# Designing a minibinder against RecX, side chain by side chain

The target was the regulatory protein RecX from Bacteroidales.

Target sequence: MEKQDKSISEEAFARMAHLCSQKEYCRFDISQKLYKLKLSSHEIENIVDRLTADNFISEERYVRSYIGDKLKFNKWGKKKIELSLRQKQIPQEKIFKVLNEFTDSELNQLLESVLEKKWRSVKGKTESEKKNKLIRYALGRGFEMRDIISCMNRINLGIIDEE

Starting binder sequence: HESIAEQKFRIYLSGPIALLKEFGELLRQHDNGELNEDEEQEYRDRLGTLIYASREFLEFLRENEAILRGSPYADDFEEARRLIAEFLEFAQ

All the structures and binding effects described here were predicted by computer, and none was measured.

## The binder's first and second helices

The first variant, Y52W in the binder's second helix, was predicted to weaken binding. The tyrosine had rested against target K79, and the tryptophan did the same, so the contacts did not explain the loss. The larger ring may have fitted less well, or the tyrosine hydroxyl may have mattered. The starting design remained the template, meaning the best design so far and the basis for the next variant.

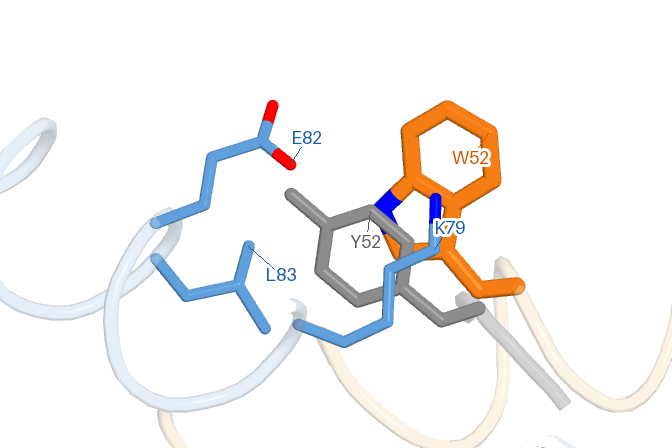
Binder Y52W beside target K79, E82 and L83, with the old side chain in gray, the new one in orange and target residues in blue. Here and below, any dashes link polar atoms that lie close in one sampled model; some don't hold up in repeat predictions, and the text doesn't count them.

Making Q7H and I11L together in the first helix was predicted to weaken binding greatly. Binder Q7 had touched target I160 and D161 and formed a hydrogen bond to the D161 backbone, while binder I11 lay against target I159 and I160. The variant could not be placed reliably on RecX. Histidine may have been unable to reproduce the glutamine's hydrogen bond, but this pair alone could not show which substitution was responsible.

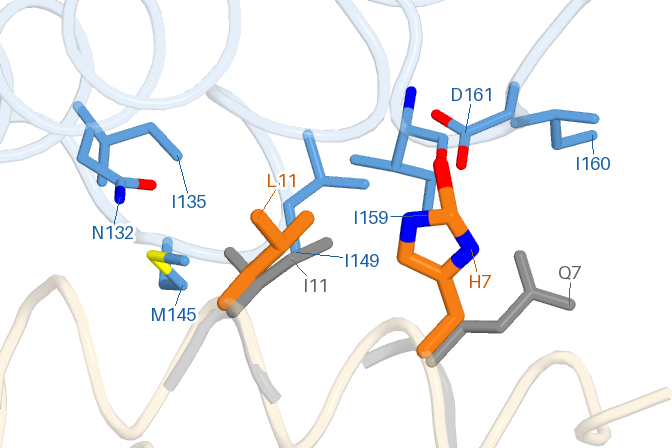
Binder Q7H and I11L, with nearby target residues including I149, I159, I160 and D161.

L58K, in the second helix, was predicted to weaken binding sharply. The leucine had made no consistent contact with the target, yet with lysine there the arrangement of the complex became uncertain. A leucine outside the interface often helps hold a helical bundle together, so introducing a charge may have disturbed the binder's own fold.

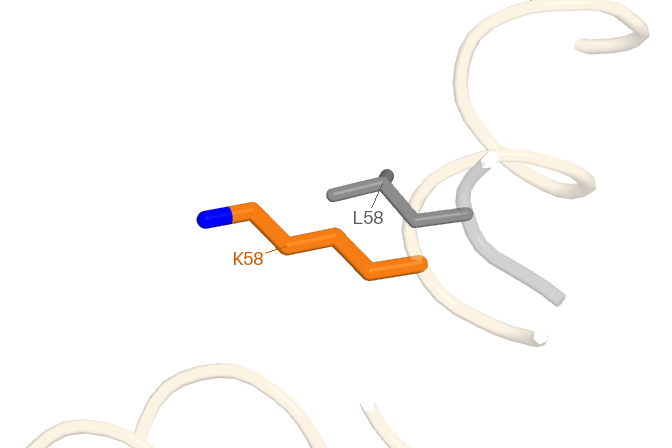
Binder L58K, with no target residue close enough to be drawn.

Back in the first helix, I11Y was predicted to weaken binding by a wide margin. The isoleucine had made a hydrophobic contact with target I159 and I160, whereas the tyrosine variant had no dependable bound structure. A long, rigid ring with a polar tip was probably a poor match for these aliphatic neighbors.

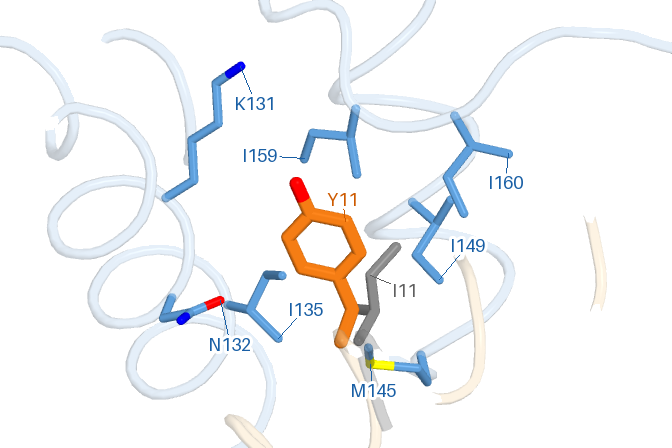
Binder I11Y among target residues including I135, M145, I149, I159 and I160.

The first-helix pair K8Y and S14G was predicted to weaken binding substantially. Binder Y8 kept the lysine's contact with target I160 and added I149, and binder G14 preserved the backbone hydrogen bond to target R136. The binder as a whole shifted, however. Its E56 lost contact with target E144, and both its E56 and E59 lost salt bridges to target R146. A local gain thus came with changes on another helix, and neither substitution could be singled out as the cause.

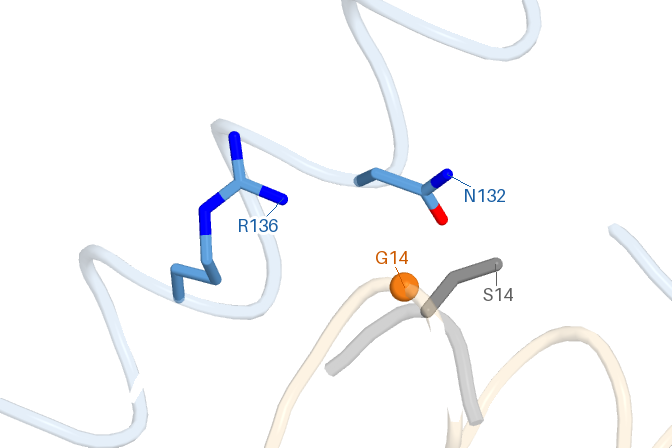
Binder S14G next to target N132 and R136.

## Around target L139, M145 and R146

Reversing a charge in the second helix with E56R was predicted to weaken binding severely. The glutamate had lain along target E144, M145 and R146, accepting hydrogen bonds from the backbone of the latter two and forming a salt bridge with R146, although it also sat near the negative charge of E144. No reliable complex emerged with arginine. Any attraction to target E144 may have been outweighed by the extra length and by repulsion from target R146.

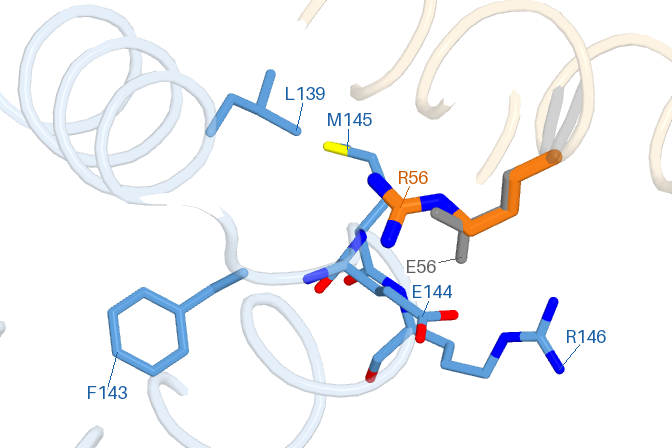
Binder E56R, laid onto the template's pose, with target L139, F143, E144, M145 and R146.

A53K, one helical turn away, was predicted to weaken binding greatly. The alanine had only grazed target L139, and the lysine variant had no well-defined position on RecX. A residue that makes little contact does not necessarily have room to grow. Here a long, charged side chain probably crowded a largely hydrophobic part of the target.

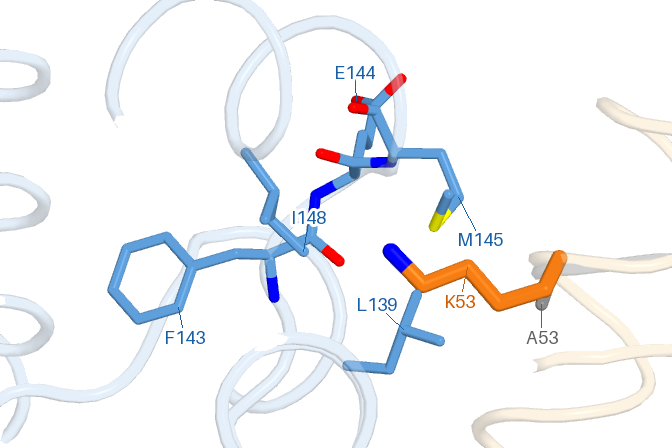
Binder A53K, superimposed on the template's pose, near target L139, F143, E144, M145 and I148.

Combining L19M in the first helix with E56M in the second was predicted to weaken binding markedly. Binder L19 had leaned on target R136 and L139, and binder E56 had supplied the polar links to target M145 and R146. Methionine is more flexible than leucine and lacks glutamate's carboxylate, so either substitution could have done harm. The modelled complex was too uncertain to reveal new contacts.

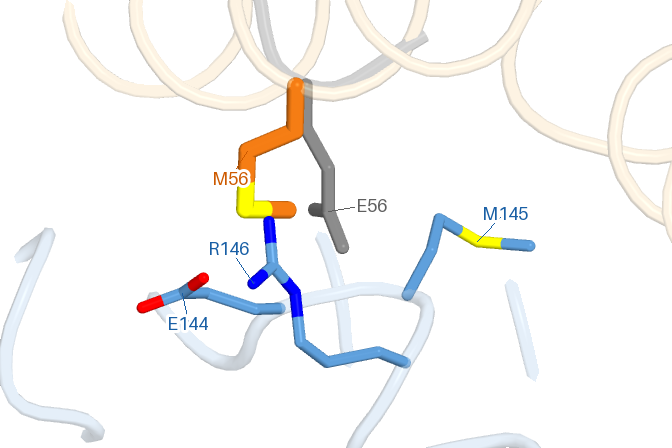
Binder E56M, overlaid on the template's pose, beside target E144, M145 and R146.

## Along the first helix and out to the third

S14D, in the first helix, was predicted to weaken binding drastically. The serine had formed a hydrogen bond to target R136 through its backbone, and the aspartate variant could not be positioned with confidence. An acid near an arginine can look attractive, but the existing bond did not involve the serine side chain. A larger, charged group may have been hard to accommodate so close to the target.

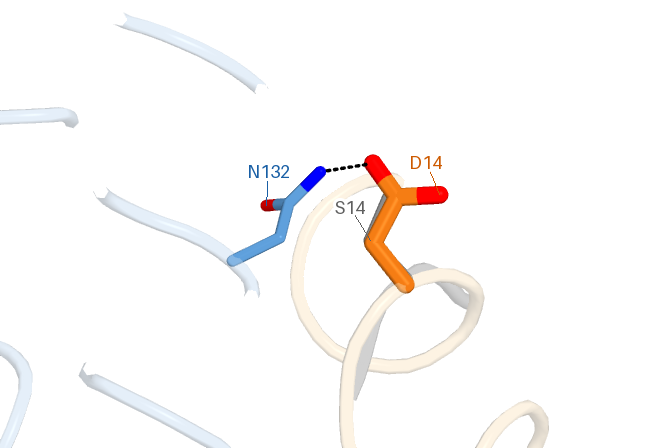
Binder S14D next to target N132.

On its own, I11L was predicted to strengthen binding. Leucine kept the isoleucine's contacts with target I159 and I160 and also reached target I149. The two side chains are the same size, but leucine branches farther from the backbone, which apparently suited this hydrophobic patch. The result also suggested that the earlier loss with Q7H and I11L came from the histidine or from the combination. This variant became the template.

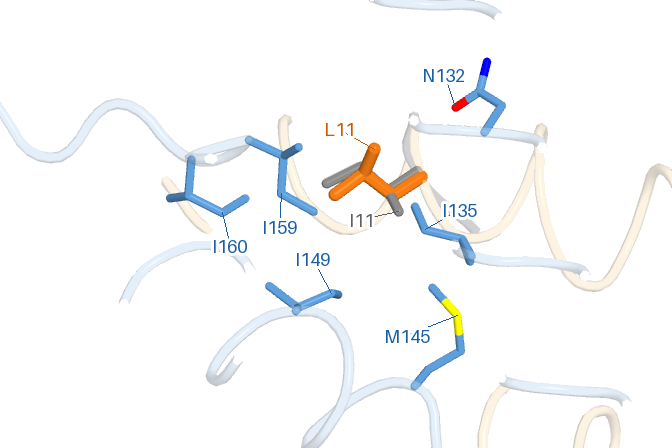
Binder I11L among target residues including I135, I149, I159 and I160.

The opposite exchange farther along the helix, L19I, was predicted to weaken binding greatly relative to the new template. The leucine had fitted against target R136 and L139, but isoleucine left the binding geometry unresolved. With size and hydrophobicity essentially unchanged, the likely culprit was branching next to the backbone, which alters the side chain's shape and is less favorable in a helix.

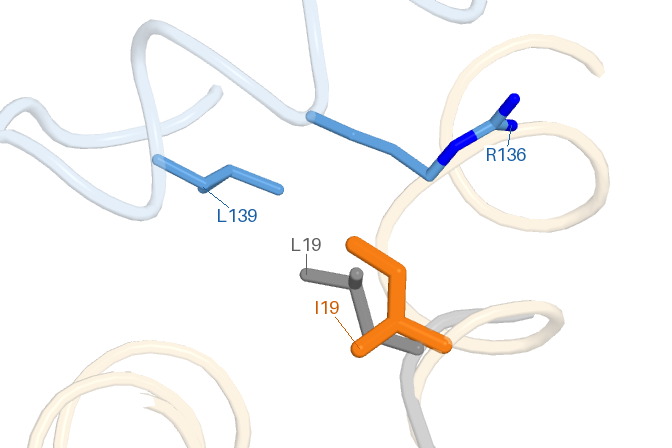
Binder L19I, laid onto the template's pose, with target R136 and L139.

E89A, in the third helix, was predicted to leave binding about the same. Neither glutamate nor alanine made lasting contact with RecX, consistent with a position that contributed little to the interface. The substitution was not carried forward.

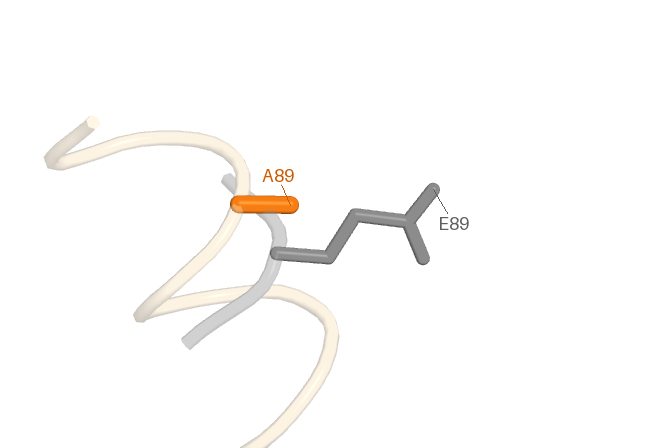
Binder E89A, with no target residue within drawing distance.

## Facing target K79 and the stretch from I135 to G142

Together, K8Y in the first helix and Y52W in the second were predicted to weaken binding severely. In the current template, binder K8 touched target I160, while binder Y52 lay against target K79 and G142 and hydrogen-bonded to the backbone of L139 and G142. The variant gave no trustworthy complex. Tryptophan lacks the hydroxyl that probably made those bonds, and it had already been unfavorable alone, although K8Y may have added to the damage.

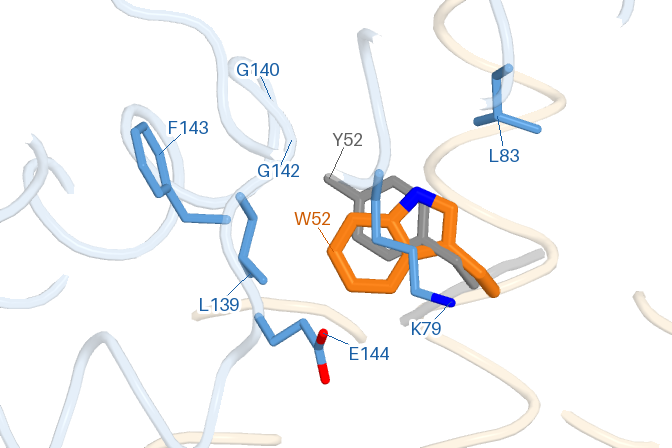
Binder Y52W with surrounding target residues including K79, L83, L139 and G142.

H1N at the binder's N-terminus, paired with G15D in the first helix, was predicted to weaken binding sharply. The histidine had formed a hydrogen bond with target E163, and the glycine had lightly brushed target I135, R136 and L139. Where the variant would sit was unclear. Aspartate may have forced bulk and charge into a narrow gap, but its effect could not be separated from that of losing the histidine.

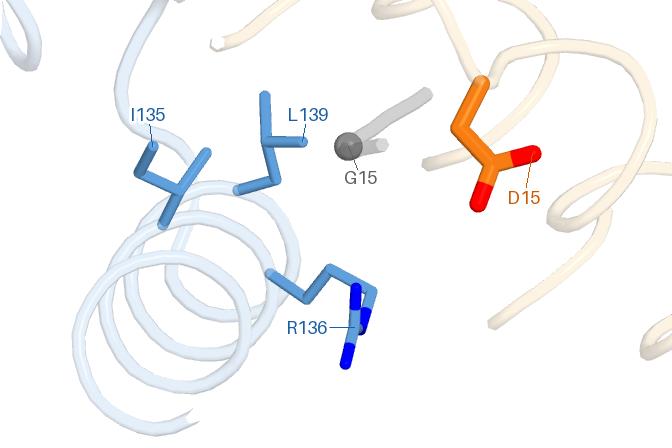
Binder G15D, superimposed on the template's pose, near target I135, R136 and L139.

Two aromatic substitutions in the first helix, P16F and L19Y, were predicted to weaken binding substantially. The proline had nestled against target L139 and M145, whereas the phenylalanine found no stable partner on RecX. At binder position 19, tyrosine exchanged the leucine's contacts with target R136 and L139 for one with G140. Binder S14 also lost its contact with target N132 and its backbone hydrogen bond to R136. One or both rings seemed too bulky to let this stretch of helix lie close.

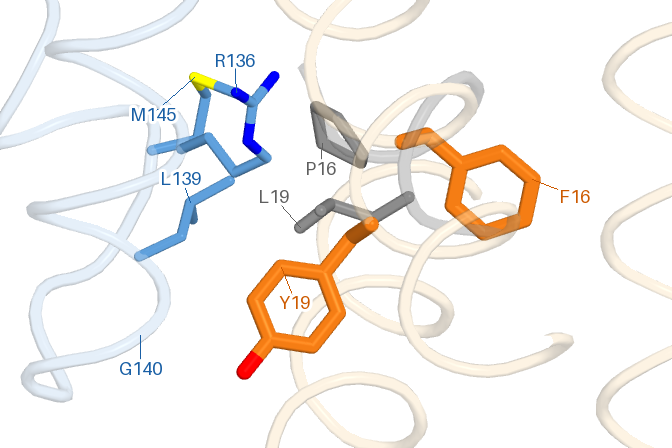
Binder P16F and L19Y with target R136, L139, G140 and M145.

## The polar contacts and the isoleucine patch

S14G in the first helix and E56D in the second were jointly predicted to strengthen binding. Glycine gave up the contact and hydrogen bond that serine made with target N132 in this template, but kept the backbone bond to target R136. Aspartate lost the glutamate's close fit along target E144 to R146, including the hydrogen bonds and salt bridge, and remained near the like charge of E144.

These losses did not explain the improvement. Smaller side chains may have let the helices settle more comfortably, but neither substitution was tested alone, so the credit belonged to the pair. Both joined I11L in the template.

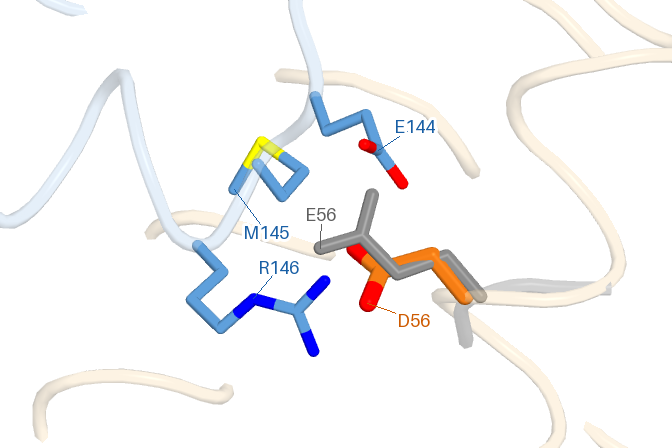
Binder E56D beside target E144, M145 and R146.

L11K, in the first helix, was predicted to weaken binding greatly. In the updated template the leucine sat among target I135, I149 and I159, and with lysine no convincing bound arrangement was found. Burying a charge among isoleucines would strip away its water without offering a partner, a likely reason for the loss.

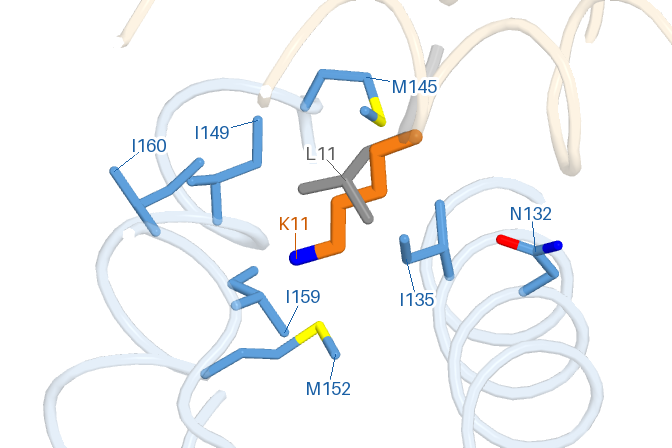
Binder L11K, overlaid on the template's pose, among target residues including I135, I149, M152 and I159.

Pairing K8Y in the first helix with T49V in the second was predicted to weaken binding. Tyrosine again added target I149 to the lysine's contact with I160. The threonine had rested on target L139 and G140, while valine only skimmed those residues and L83. Elsewhere, binder D45 gained a salt bridge with target K80, and binder D56 was no longer close to target E144.

The looser fit at binder position 49 may have outweighed these apparent gains. However, every variant containing K8Y had fared worse than its template, and neither substitution was isolated. The template stayed unchanged.

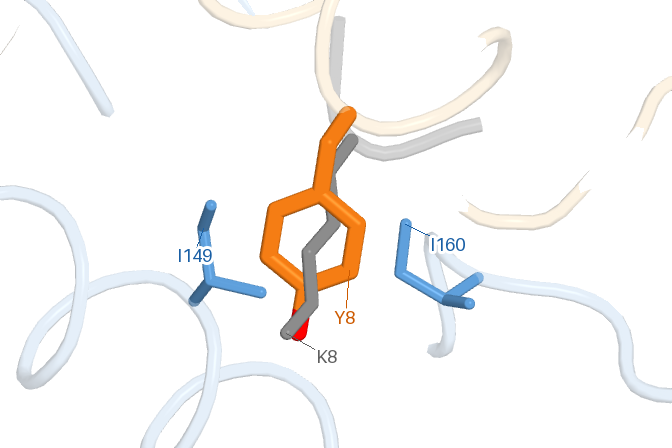
Binder K8Y next to target I149 and I160.

## What RecX wants from a binder

The best design carried I11L, S14G and E56D, which together were predicted to strengthen binding greatly over the starting design.

Final binder sequence: HESIAEQKFRLYLGGPIALLKEFGELLRQHDNGELNEDEEQEYRDRLGTLIYASRDFLEFLRENEAILRGSPYADDFEEARRLIAEFLEFAQ

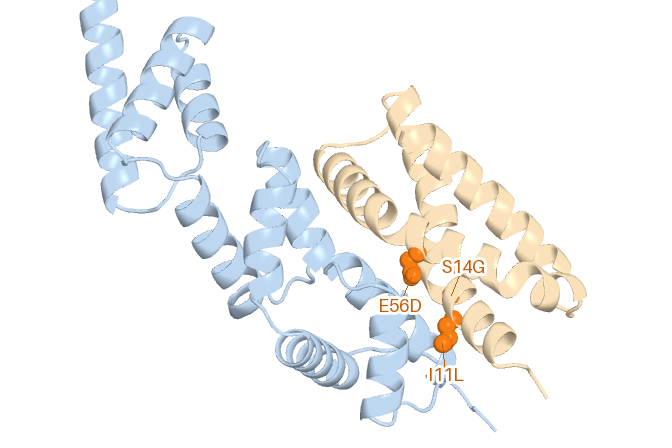
The whole final complex, with RecX in pale blue, the binder in pale orange and the side chains that differ from the start as orange spheres.

The predictions favored a close, largely hydrophobic fit along the binder's first helix. The clearest preference was for leucine at position 11, facing target I135, I149 and I159, where it outperformed isoleucine and where tyrosine and lysine fared very poorly. Binder P16 and L19 covered target L139 and its neighbors M145 and R136, with leucine strongly preferred to isoleucine at 19. Binder G14 held target R136 through its backbone alone. Binder I4, Q7 and K8 lined the target loop from I160 to E162, with the glutamine supplying a hydrogen bond, and binder Y12 met target M145.

On the second helix, the predictions favored tyrosine at 52, which contacted target K79 and K80 and bonded to the backbone of L139 and G142. The best design also kept threonine at 49, alanine at 53 and an acid at 56. Aspartate served there alongside G14, even without a salt bridge to target R146.

The changes to avoid, according to these predictions, were mostly added bulk or charge where the proteins approached closely: lysine at binder position 11 or 53, aspartate at 14, arginine at 56 and larger rings at 11 or 52. Paired substitutions cast similar doubt on histidine at 7, tyrosine at 8, aspartate at 15 and aromatics at 16 and 19. Even away from the interface, binder L58 was better left as leucine than made lysine, probably because it supported the helices that faced RecX.